Researcher: The target is a STAS domain from Idiomarina: MLASVKVSDDKTLVFSGSLTRHSVAKLWSQRKSWSVGSETRVDLTDVEVIDTAGVAFLLEILKLVGDGKGPLTCIGASEQLKQIARVSGVESLLSLS

The starting antibody Fv, numbered sequentially along each chain, is: VH: EVQLVESGGGLVKPGGSLRLSCAASGFTVGSDEMHWVRQAPGKGLEWVSSIESGGGLTYYADSVKGRFTISRDNSGNSLFLQMNSLRVEDTAVYYCAREKILKSGGRYNFVFDNWGQGTLVTVSS VL: QSVLTQTPSASGTPGQRVTISCSGSRSNIGANGVYWFQQFPGAAPQLLIYRNNIRPSGVPARFSGSKSDTSASLAISGLRSEDEAHYYCAAWDASTDTQVFGGGTKVTVL

A model of the two together, with the target as the first chain:
Amino acid sequence: MLASVKVSDDKTLVFSGSLTRHSVAKLWSQRKSWSVGSETRVDLTDVEVIDTAGVAFLLEILKLVGDGKGPLTCIGASEQLKQIARVSGVESLLSLS
Amino acid sequence: EVQLVESGGGLVKPGGSLRLSCAASGFTVGSDEMHWVRQAPGKGLEWVSSIESGGGLTYYADSVKGRFTISRDNSGNSLFLQMNSLRVEDTAVYYCAREKILKSGGRYNFVFDNWGQGTLVTVSS
Amino acid sequence: QSVLTQTPSASGTPGQRVTISCSGSRSNIGANGVYWFQQFPGAAPQLLIYRNNIRPSGVPARFSGSKSDTSASLAISGLRSEDEAHYYCAAWDASTDTQVFGGGTKVTVL
Repeated sequence: MLASVKVSDDKTLVFSGSLTRHSVAKLWSQRKSWSVGSETRVDLTDVEVIDTAGVAFLLEILKLVGDGKGPLTCIGASEQLKQIARVSGVESLLSLS
Repeated sequence: EVQLVESGGGLVKPGGSLRLSCAASGFTVGSDEMHWVRQAPGKGLEWVSSIESGGGLTYYADSVKGRFTISRDNSGNSLFLQMNSLRVEDTAVYYCAREKILKSGGRYNFVFDNWGQGTLVTVSS
Repeated sequence: QSVLTQTPSASGTPGQRVTISCSGSRSNIGANGVYWFQQFPGAAPQLLIYRNNIRPSGVPARFSGSKSDTSASLAISGLRSEDEAHYYCAAWDASTDTQVFGGGTKVTVL
């Protein structure tokens, strides 16, 4: 499964596939083409796999759009993501639903 | 006031090495993406390498991959370019430059706003 | 050798409008904001335009940028002798993860 990102409605970064140590660098390299703003949301509904590098990647997005203060709105979050955020102590930075 | 001052250029033989430095003031070098861009005598601008803010991901032009290494020292507020296995075609003025994130109008823009004066590297027998 | 294509030169008389074009691809100009830089002889480049058409503070309004599809354009209206310089376009290329530049255009004021 290939990782991908697209911008929807100039407000939502829609991710698909995997957000892992093997995929996030290429996704991040596309950030200059995103419509980046303070109201940006992240849609993870089609993300099948995420690891700790994937969570770090979401925090980099938060830094880019929200000055690191949070929370970054993430919809479609998997239970895997919620668990990693919990054990990593970053739940206050990510609004996971 | 933002300033970028390059140093470390000079004359070197093919196969040799040089390390370029770029001293930054007026901002924290780790907070912005930093670039090396070169210009051969009488030629146009050629991007060489960049290093991202924060996590420090690095990027290289194909012509320098495996030979050049970009790095930074945030405590010393400096950017570096280690150049190994130098070739005559690496002869150029080397500029360091800042690409910052500017937040305006509810949007974030990438702005390539400051350049140093450059340092000359001459690779010749 | 430049990834973005610019004509090597352009000229005009004072008061005229000069337009410089820059051709790229979907992965660079088509996907990302375009920069324009002005470079005087012996000097470092200076930012003129970012994100296709935005002038930073201090850049005269006679400089304007635009983008259509995979091409970008810089226009200098009311050309002045001090506009004689080299002009470079640039953009990030998302397919190669590189910053790409045009070959430059020498603007001559006649």

All structures here, and all verdicts on whether binding strengthens, weakens or holds, come from computation rather than measurement.

What does light A31H do? Ala31, in CDR-L1, only grazes target Ser33.

Modeller: Predicted affinity is essentially unchanged. Histidine packs against Ser33 and hydrogen-bonds to it, perhaps merely replacing water. The starting design remains the running best.

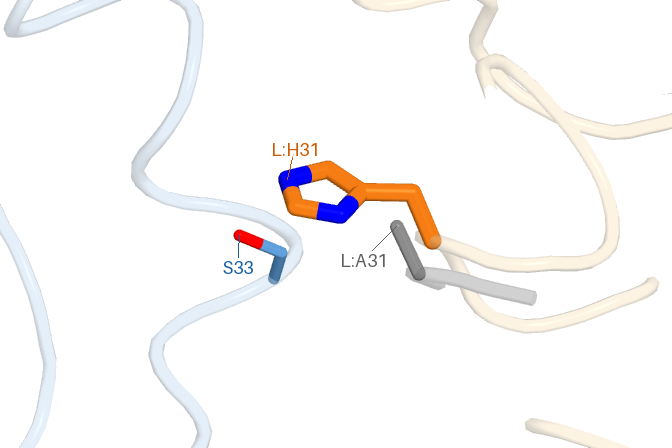
Light A31H beside target Ser33, with the old side chain gray, the new one orange and target residues blue. The close-ups each come from a single predicted structure, whose polar contacts are dashed; only those that persist from model to model count as bonds in the text.

Researcher: And heavy Y59R? This CDR-H2 tyrosine brushes target Ser29 and Arg31.

Modeller: Predicted affinity holds steady, and tyrosine stays. Arginine just reaches Ser29, while heavy Tyr108 loses its backbone bond to target Val36. Position 59 seems to contribute little at this stage.

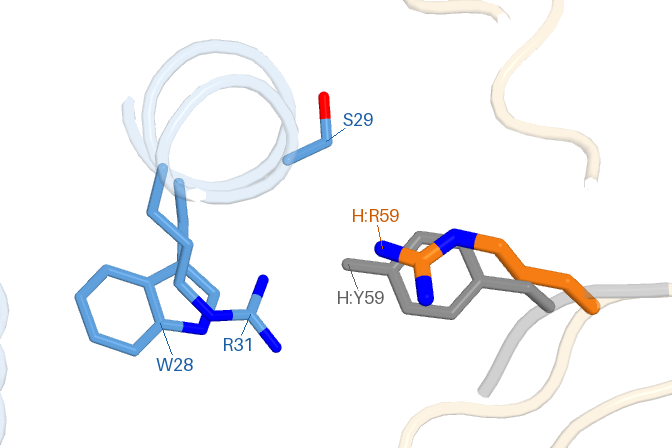
Heavy Y59R with target Trp28, Ser29 and Arg31.

Researcher: Heavy Phe110, in CDR-H3, lies against target Lys32. What about F110G?

Modeller: Predicted affinity decreases sharply, and the complex cannot be modelled reliably. Glycine probably removes the cover for the lysine's hydrocarbon stem and loosens the loop.

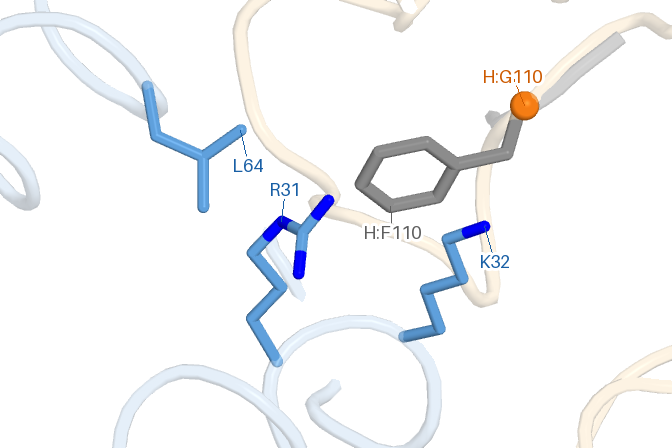
Heavy F110G, overlaid on the earlier pose, with target Arg31, Lys32 and Leu64.

Researcher: How does heavy L57Y fare? Leu57, in CDR-H2, scarcely meets target Trp28.

Modeller: Predicted affinity increases, making this the running best. Tyrosine packs on Ala25 and Trp28, and heavy Tyr59 settles against target Ser29. The broad ring likely covers this nonpolar helix face better than leucine.

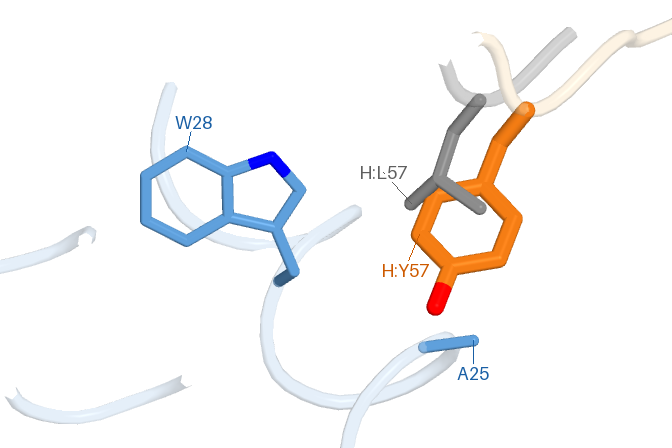
Heavy L57Y with target Ala25 and Trp28.

Researcher: What about heavy G55S, at a CDR-H2 glycine with no lasting target contact?

Modeller: It decreases predicted affinity and is dropped. Serine finds no partner, and heavy Tyr57 loses its packing on target Trp28, suggesting a disturbed loop.

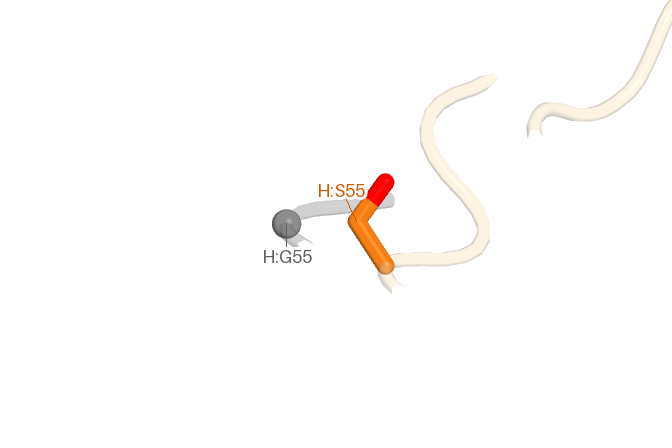
Heavy G55S, with no target residue near enough to draw.

Researcher: And heavy E52V+G55S? Glu52, in the same loop, hydrogen-bonds to target Trp28 and forms a salt bridge with Arg31.

Modeller: A large increase in predicted affinity makes this the running best. Val52 packs on Trp28, and Ser55 now hydrogen-bonds to target Glu60 through both backbone and side chain. Heavy Tyr57 reaches target Val24, and heavy Tyr59 bonds to the backbone of Ala25 and Ser29, though heavy Tyr108 loses a bond to Arg31's backbone. Valine may seat the loop so that serine becomes useful, but no variant tests E52V alone.

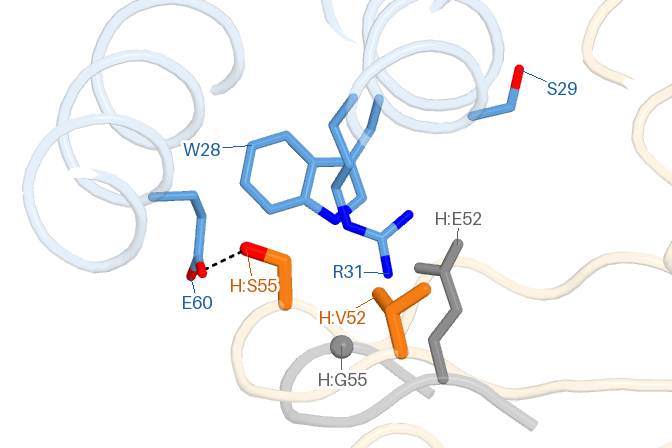
Heavy E52V+G55S with target Trp28, Ser29, Arg31 and Glu60.

Researcher: Heavy Val111, in CDR-H3, has no stable target contact. What does V111L do?

Modeller: Predicted affinity decreases steeply, so valine stays. Leucine makes no stable contact either, leaving the result unexplained.

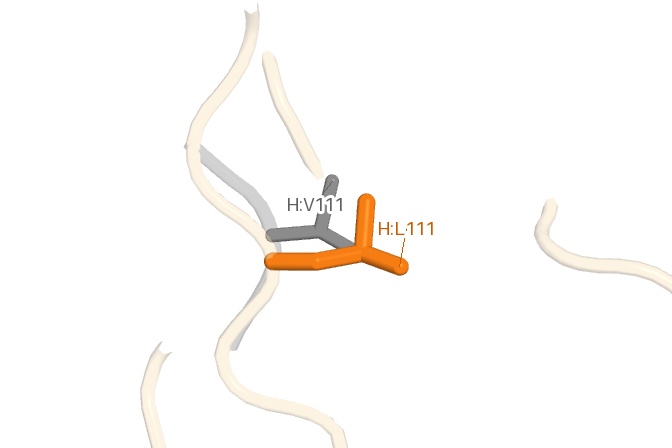
Heavy V111L, with no target residue in drawing range.

Researcher: Consider heavy Y57P+G106A+Y108E with light R51L. Tyr57 covers target Val24, Ala25 and Trp28. In CDR-H3, Gly106 bonds backbone to backbone with Ser38, and Tyr108 packs on Val36 and Leu64. Light Arg51 skims target Ser35.

Modeller: The decrease in predicted affinity is large, and none is kept. The pose shifts: Pro57 and Ala106 lose contact, as do heavy Val52's packing and Ser55's hydrogen bonds. Glu108 bonds to Val36's backbone, and Leu51 packs on Ser33 and Ser35. These and other new contacts apparently cannot compensate, though no single substitution can be blamed.

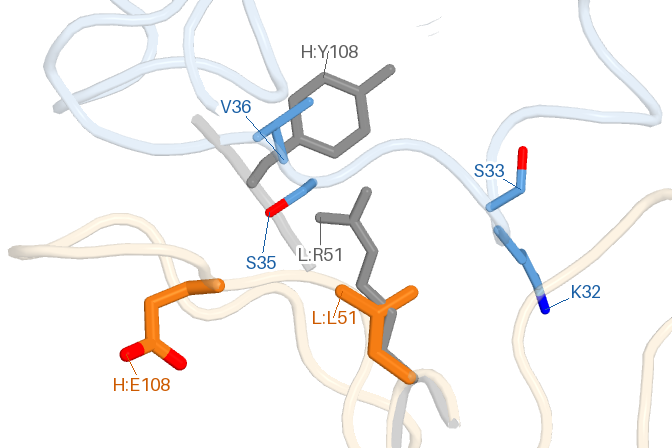
Heavy Y108E and light R51L with target Lys32, Ser33, Ser35 and Val36, the old binder overlaid on the new pose.

Researcher: What about heavy S55D+Y57F? Ser55 bonds to target Glu60, and Tyr57 covers the patch around Trp28.

Modeller: Predicted affinity decreases greatly. Phenylalanine preserves the packing, but aspartate trades the hydrogen bonds for a negative charge beside Glu60. Repulsion is the likelier cause, although the substitutions are not separated.

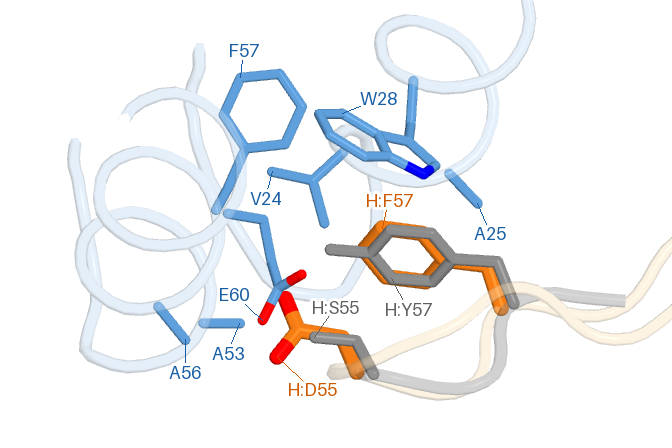
Heavy S55D+Y57F with target residues including Val24, Ala25, Trp28 and Glu60.

Researcher: And heavy S55D+Y59W? Tyr59 packs on target Ala25 and Ser29 and bonds to their backbone.

Modeller: Again there is a large decrease in predicted affinity. Asp55 faces Glu60, while tryptophan, lacking the hydroxyl, keeps only the packing on Ser29. Both may contribute.

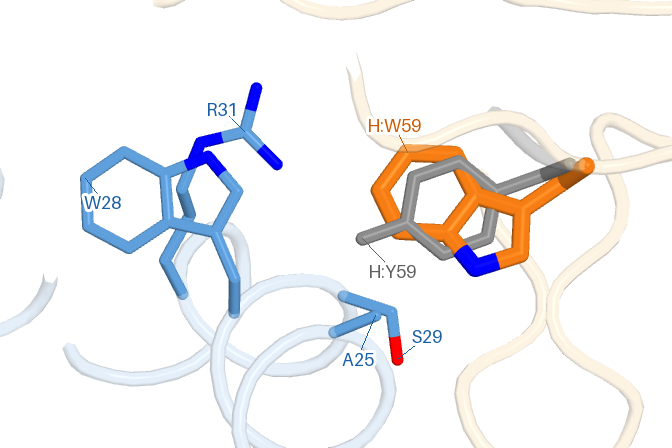
Heavy Y59W with target Ala25, Trp28, Ser29 and Arg31.

Researcher: Take heavy Y57I+E99W with light A31N+D97S. Tyr57 rests on target Trp28, Glu99 pairs with Lys32, Ala31 grazes Ser33, and Asp97 pairs with Lys26 and bonds to Ser29.

Modeller: Predicted affinity decreases heavily, with no trustworthy pose. Removing a packing ring and two salt bridges together may be too much, but their shares are unknown.

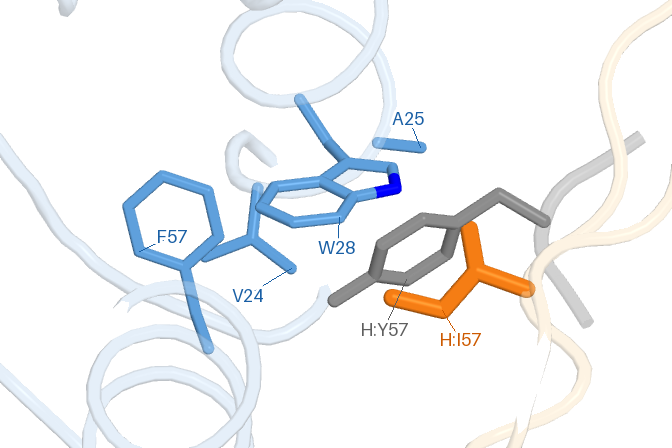
Heavy Y57I with target Val24, Ala25, Trp28 and Phe57.

Researcher: What about heavy L102I, at a CDR-H3 position without consistent target contact?

Modeller: Predicted affinity hardly moves, and leucine stays. Isoleucine is chemically similar and also stays clear of the target.

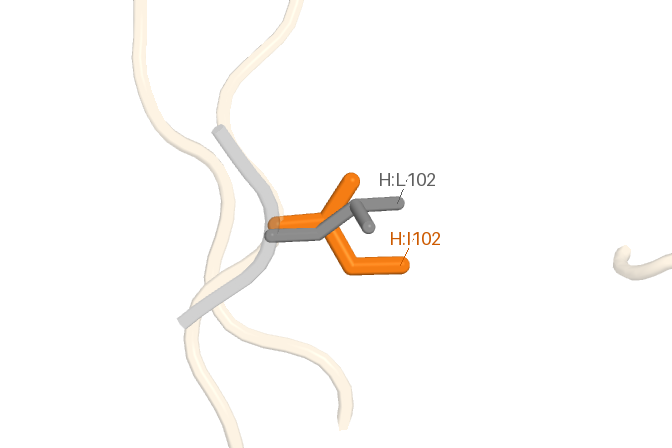
Heavy L102I, with no target residue close enough to show.

Researcher: Heavy Tyr108 packs between target Val36, in a loop, and Leu64, on a helix. How does Y108D fare?

Modeller: Predicted affinity decreases sharply. Aspartate still touches both, but heavy Phe110 loses its packing on target Arg31. A charge against these nonpolar side chains is probably costly.

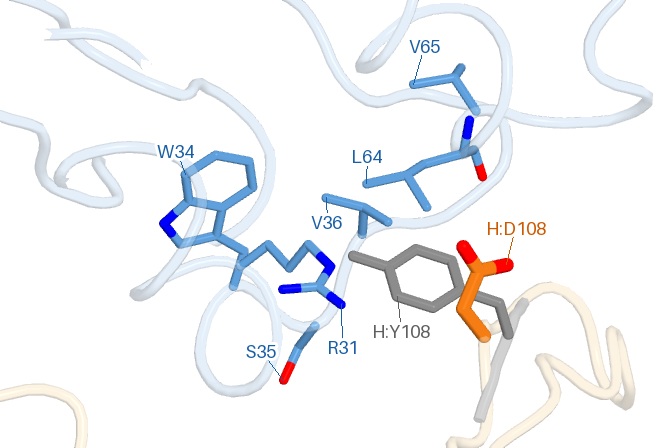
Heavy Y108D with target residues including Arg31, Val36 and Leu64.

Researcher: And heavy Y108N, at the same site?

Modeller: Predicted affinity decreases here too, though less. Asparagine bonds to Leu64's backbone but gives up the packing, and Phe110 again leaves Arg31. Neutrality may soften the penalty without replacing the ring.

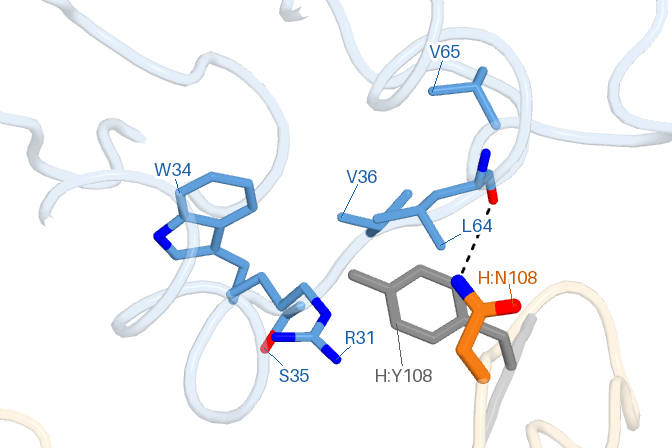
Heavy Y108N with target residues including Arg31, Val36 and Leu64.

Researcher: What of heavy S53G+V111L with light T96Y+D97I? Ser53 brushes target Glu60, and Val111 and Thr96 have no steady contacts. Asp97, in CDR-L3, pairs with Lys26 and bonds to Ser29.

Modeller: Predicted affinity increases, and all four enter the running best. Ile97 packs on Lys26 and Ser29, while light Ala94 and Ser95 lose backbone bonds to Lys26. Gly53 still only brushes Glu60, and Leu111 and Tyr96 hold no contact. Packing may replace an exposed salt bridge well, but credit cannot be assigned. V111L, unfavorable alone, evidently depends on context or is outweighed.

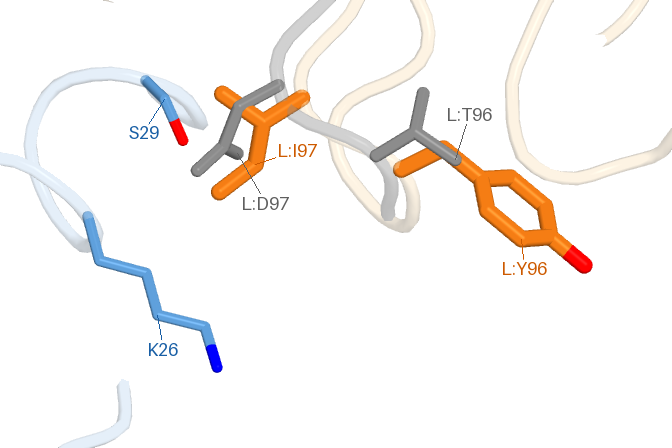
Light T96Y+D97I with target Lys26 and Ser29.

Researcher: What does heavy Y59K do? Tyr59 still packs on and bonds to target Ala25 and Ser29.

Modeller: It brings a large decrease in predicted affinity. Lysine holds no contact, heavy Ser55 loosens from target Glu60, and light Ala94 leaves target Gln30. Arginine was tolerated here earlier, probably because tyrosine had not yet formed these contacts.

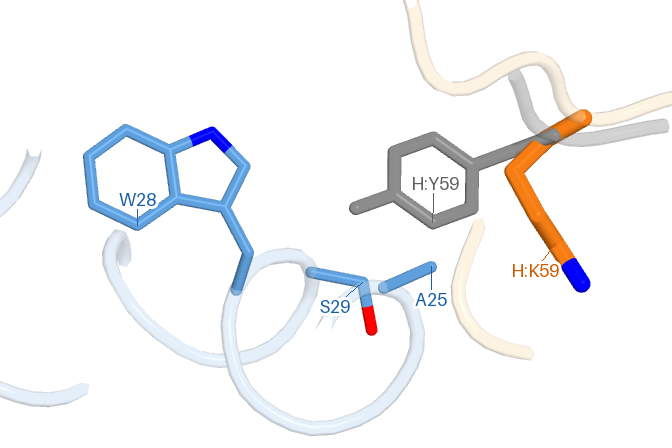
Heavy Y59K with target Ala25, Trp28 and Ser29.

Researcher: And heavy R107T+F110H? Arg107 bonds to target Ser35's backbone, and Phe110 lies on Arg31 and Lys32.

Modeller: Predicted affinity decreases, so neither is retained. Threonine loses the bond, and histidine packs only on Lys32. Shorter reach and a smaller, more polar ring could both matter.

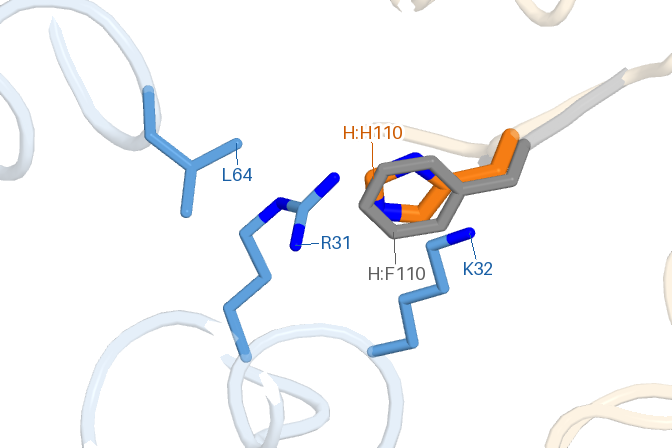
Heavy F110H with target Arg31, Lys32 and Leu64.

Researcher: How about heavy K103E with light N32Y? Lys103 bonds to the backbone of target Lys63 and Leu64, and Asn32 to that of Ser33.

Modeller: The pair decreases predicted affinity. Glutamate loses contact, and tyrosine packs on Lys32 and Ser33 without the bond. Heavy Gly106, heavy Tyr108 and light Trp92 each lose a contact too. Free carbonyls at a helix end should suit lysine better than glutamate, though either substitution could be responsible.

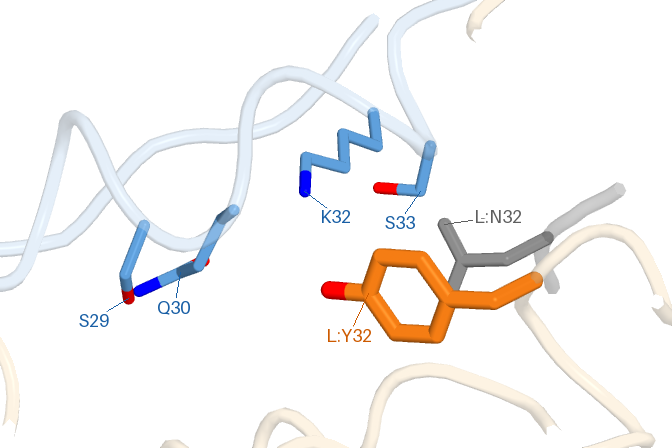
Light N32Y with target Ser29, Gln30, Lys32 and Ser33.

Researcher: Which design is best overall?

Modeller: The one with heavy E52V+S53G+G55S+L57Y+V111L and light T96Y+D97I. Its modelled interface is confident, and its predicted affinity is far above the starting design's.

Its sequence is: VH: EVQLVESGGGLVKPGGSLRLSCAASGFTVGSDEMHWVRQAPGKGLEWVSSIVGGSGYTYYADSVKGRFTISRDNSGNSLFLQMNSLRVEDTAVYYCAREKILKSGGRYNFLFDNWGQGTLVTVSS VL: QSVLTQTPSASGTPGQRVTISCSGSRSNIGANGVYWFQQFPGAAPQLLIYRNNIRPSGVPARFSGSKSDTSASLAISGLRSEDEAHYYCAAWDASYITQVFGGGTKVTVL

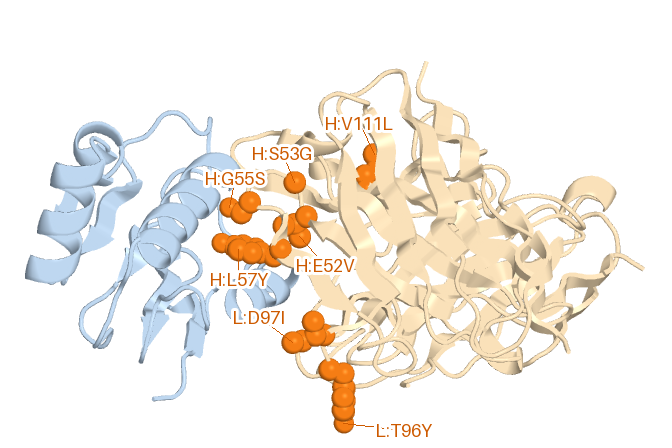
The final complex, target pale blue and binder pale orange, with side chains that differ from the start as orange spheres.

Researcher: What does this target want from a binder?

Modeller: The predictions favor nonpolar cover around target Trp28, with an aromatic ring at heavy 57 and valine at heavy 52, paired with Ser55 bonding to Glu60. Heavy Tyr59 supplies packing and backbone hydrogen bonds along the same helix. In CDR-H3, they favor Tyr108 on Val36 and Leu64, Phe110 on Arg31 and Lys32, and, less certainly, Lys103 and Arg107 reaching the target backbone.

Heavy Glu33 and Glu99 retain salt bridges to the target's Arg31–Lys32 patch, while light Asn32, Trp92 and Ile97 line that helix, though none of these roles is tested alone.

The predictions argue against a negative charge facing Glu60, small polar residues at heavy 108, glycine at heavy 110, and replacing Tyr59 once it is engaged. They also favor judging substitutions in context, since heavy G55S and V111L each decrease predicted affinity alone yet belong to the best design.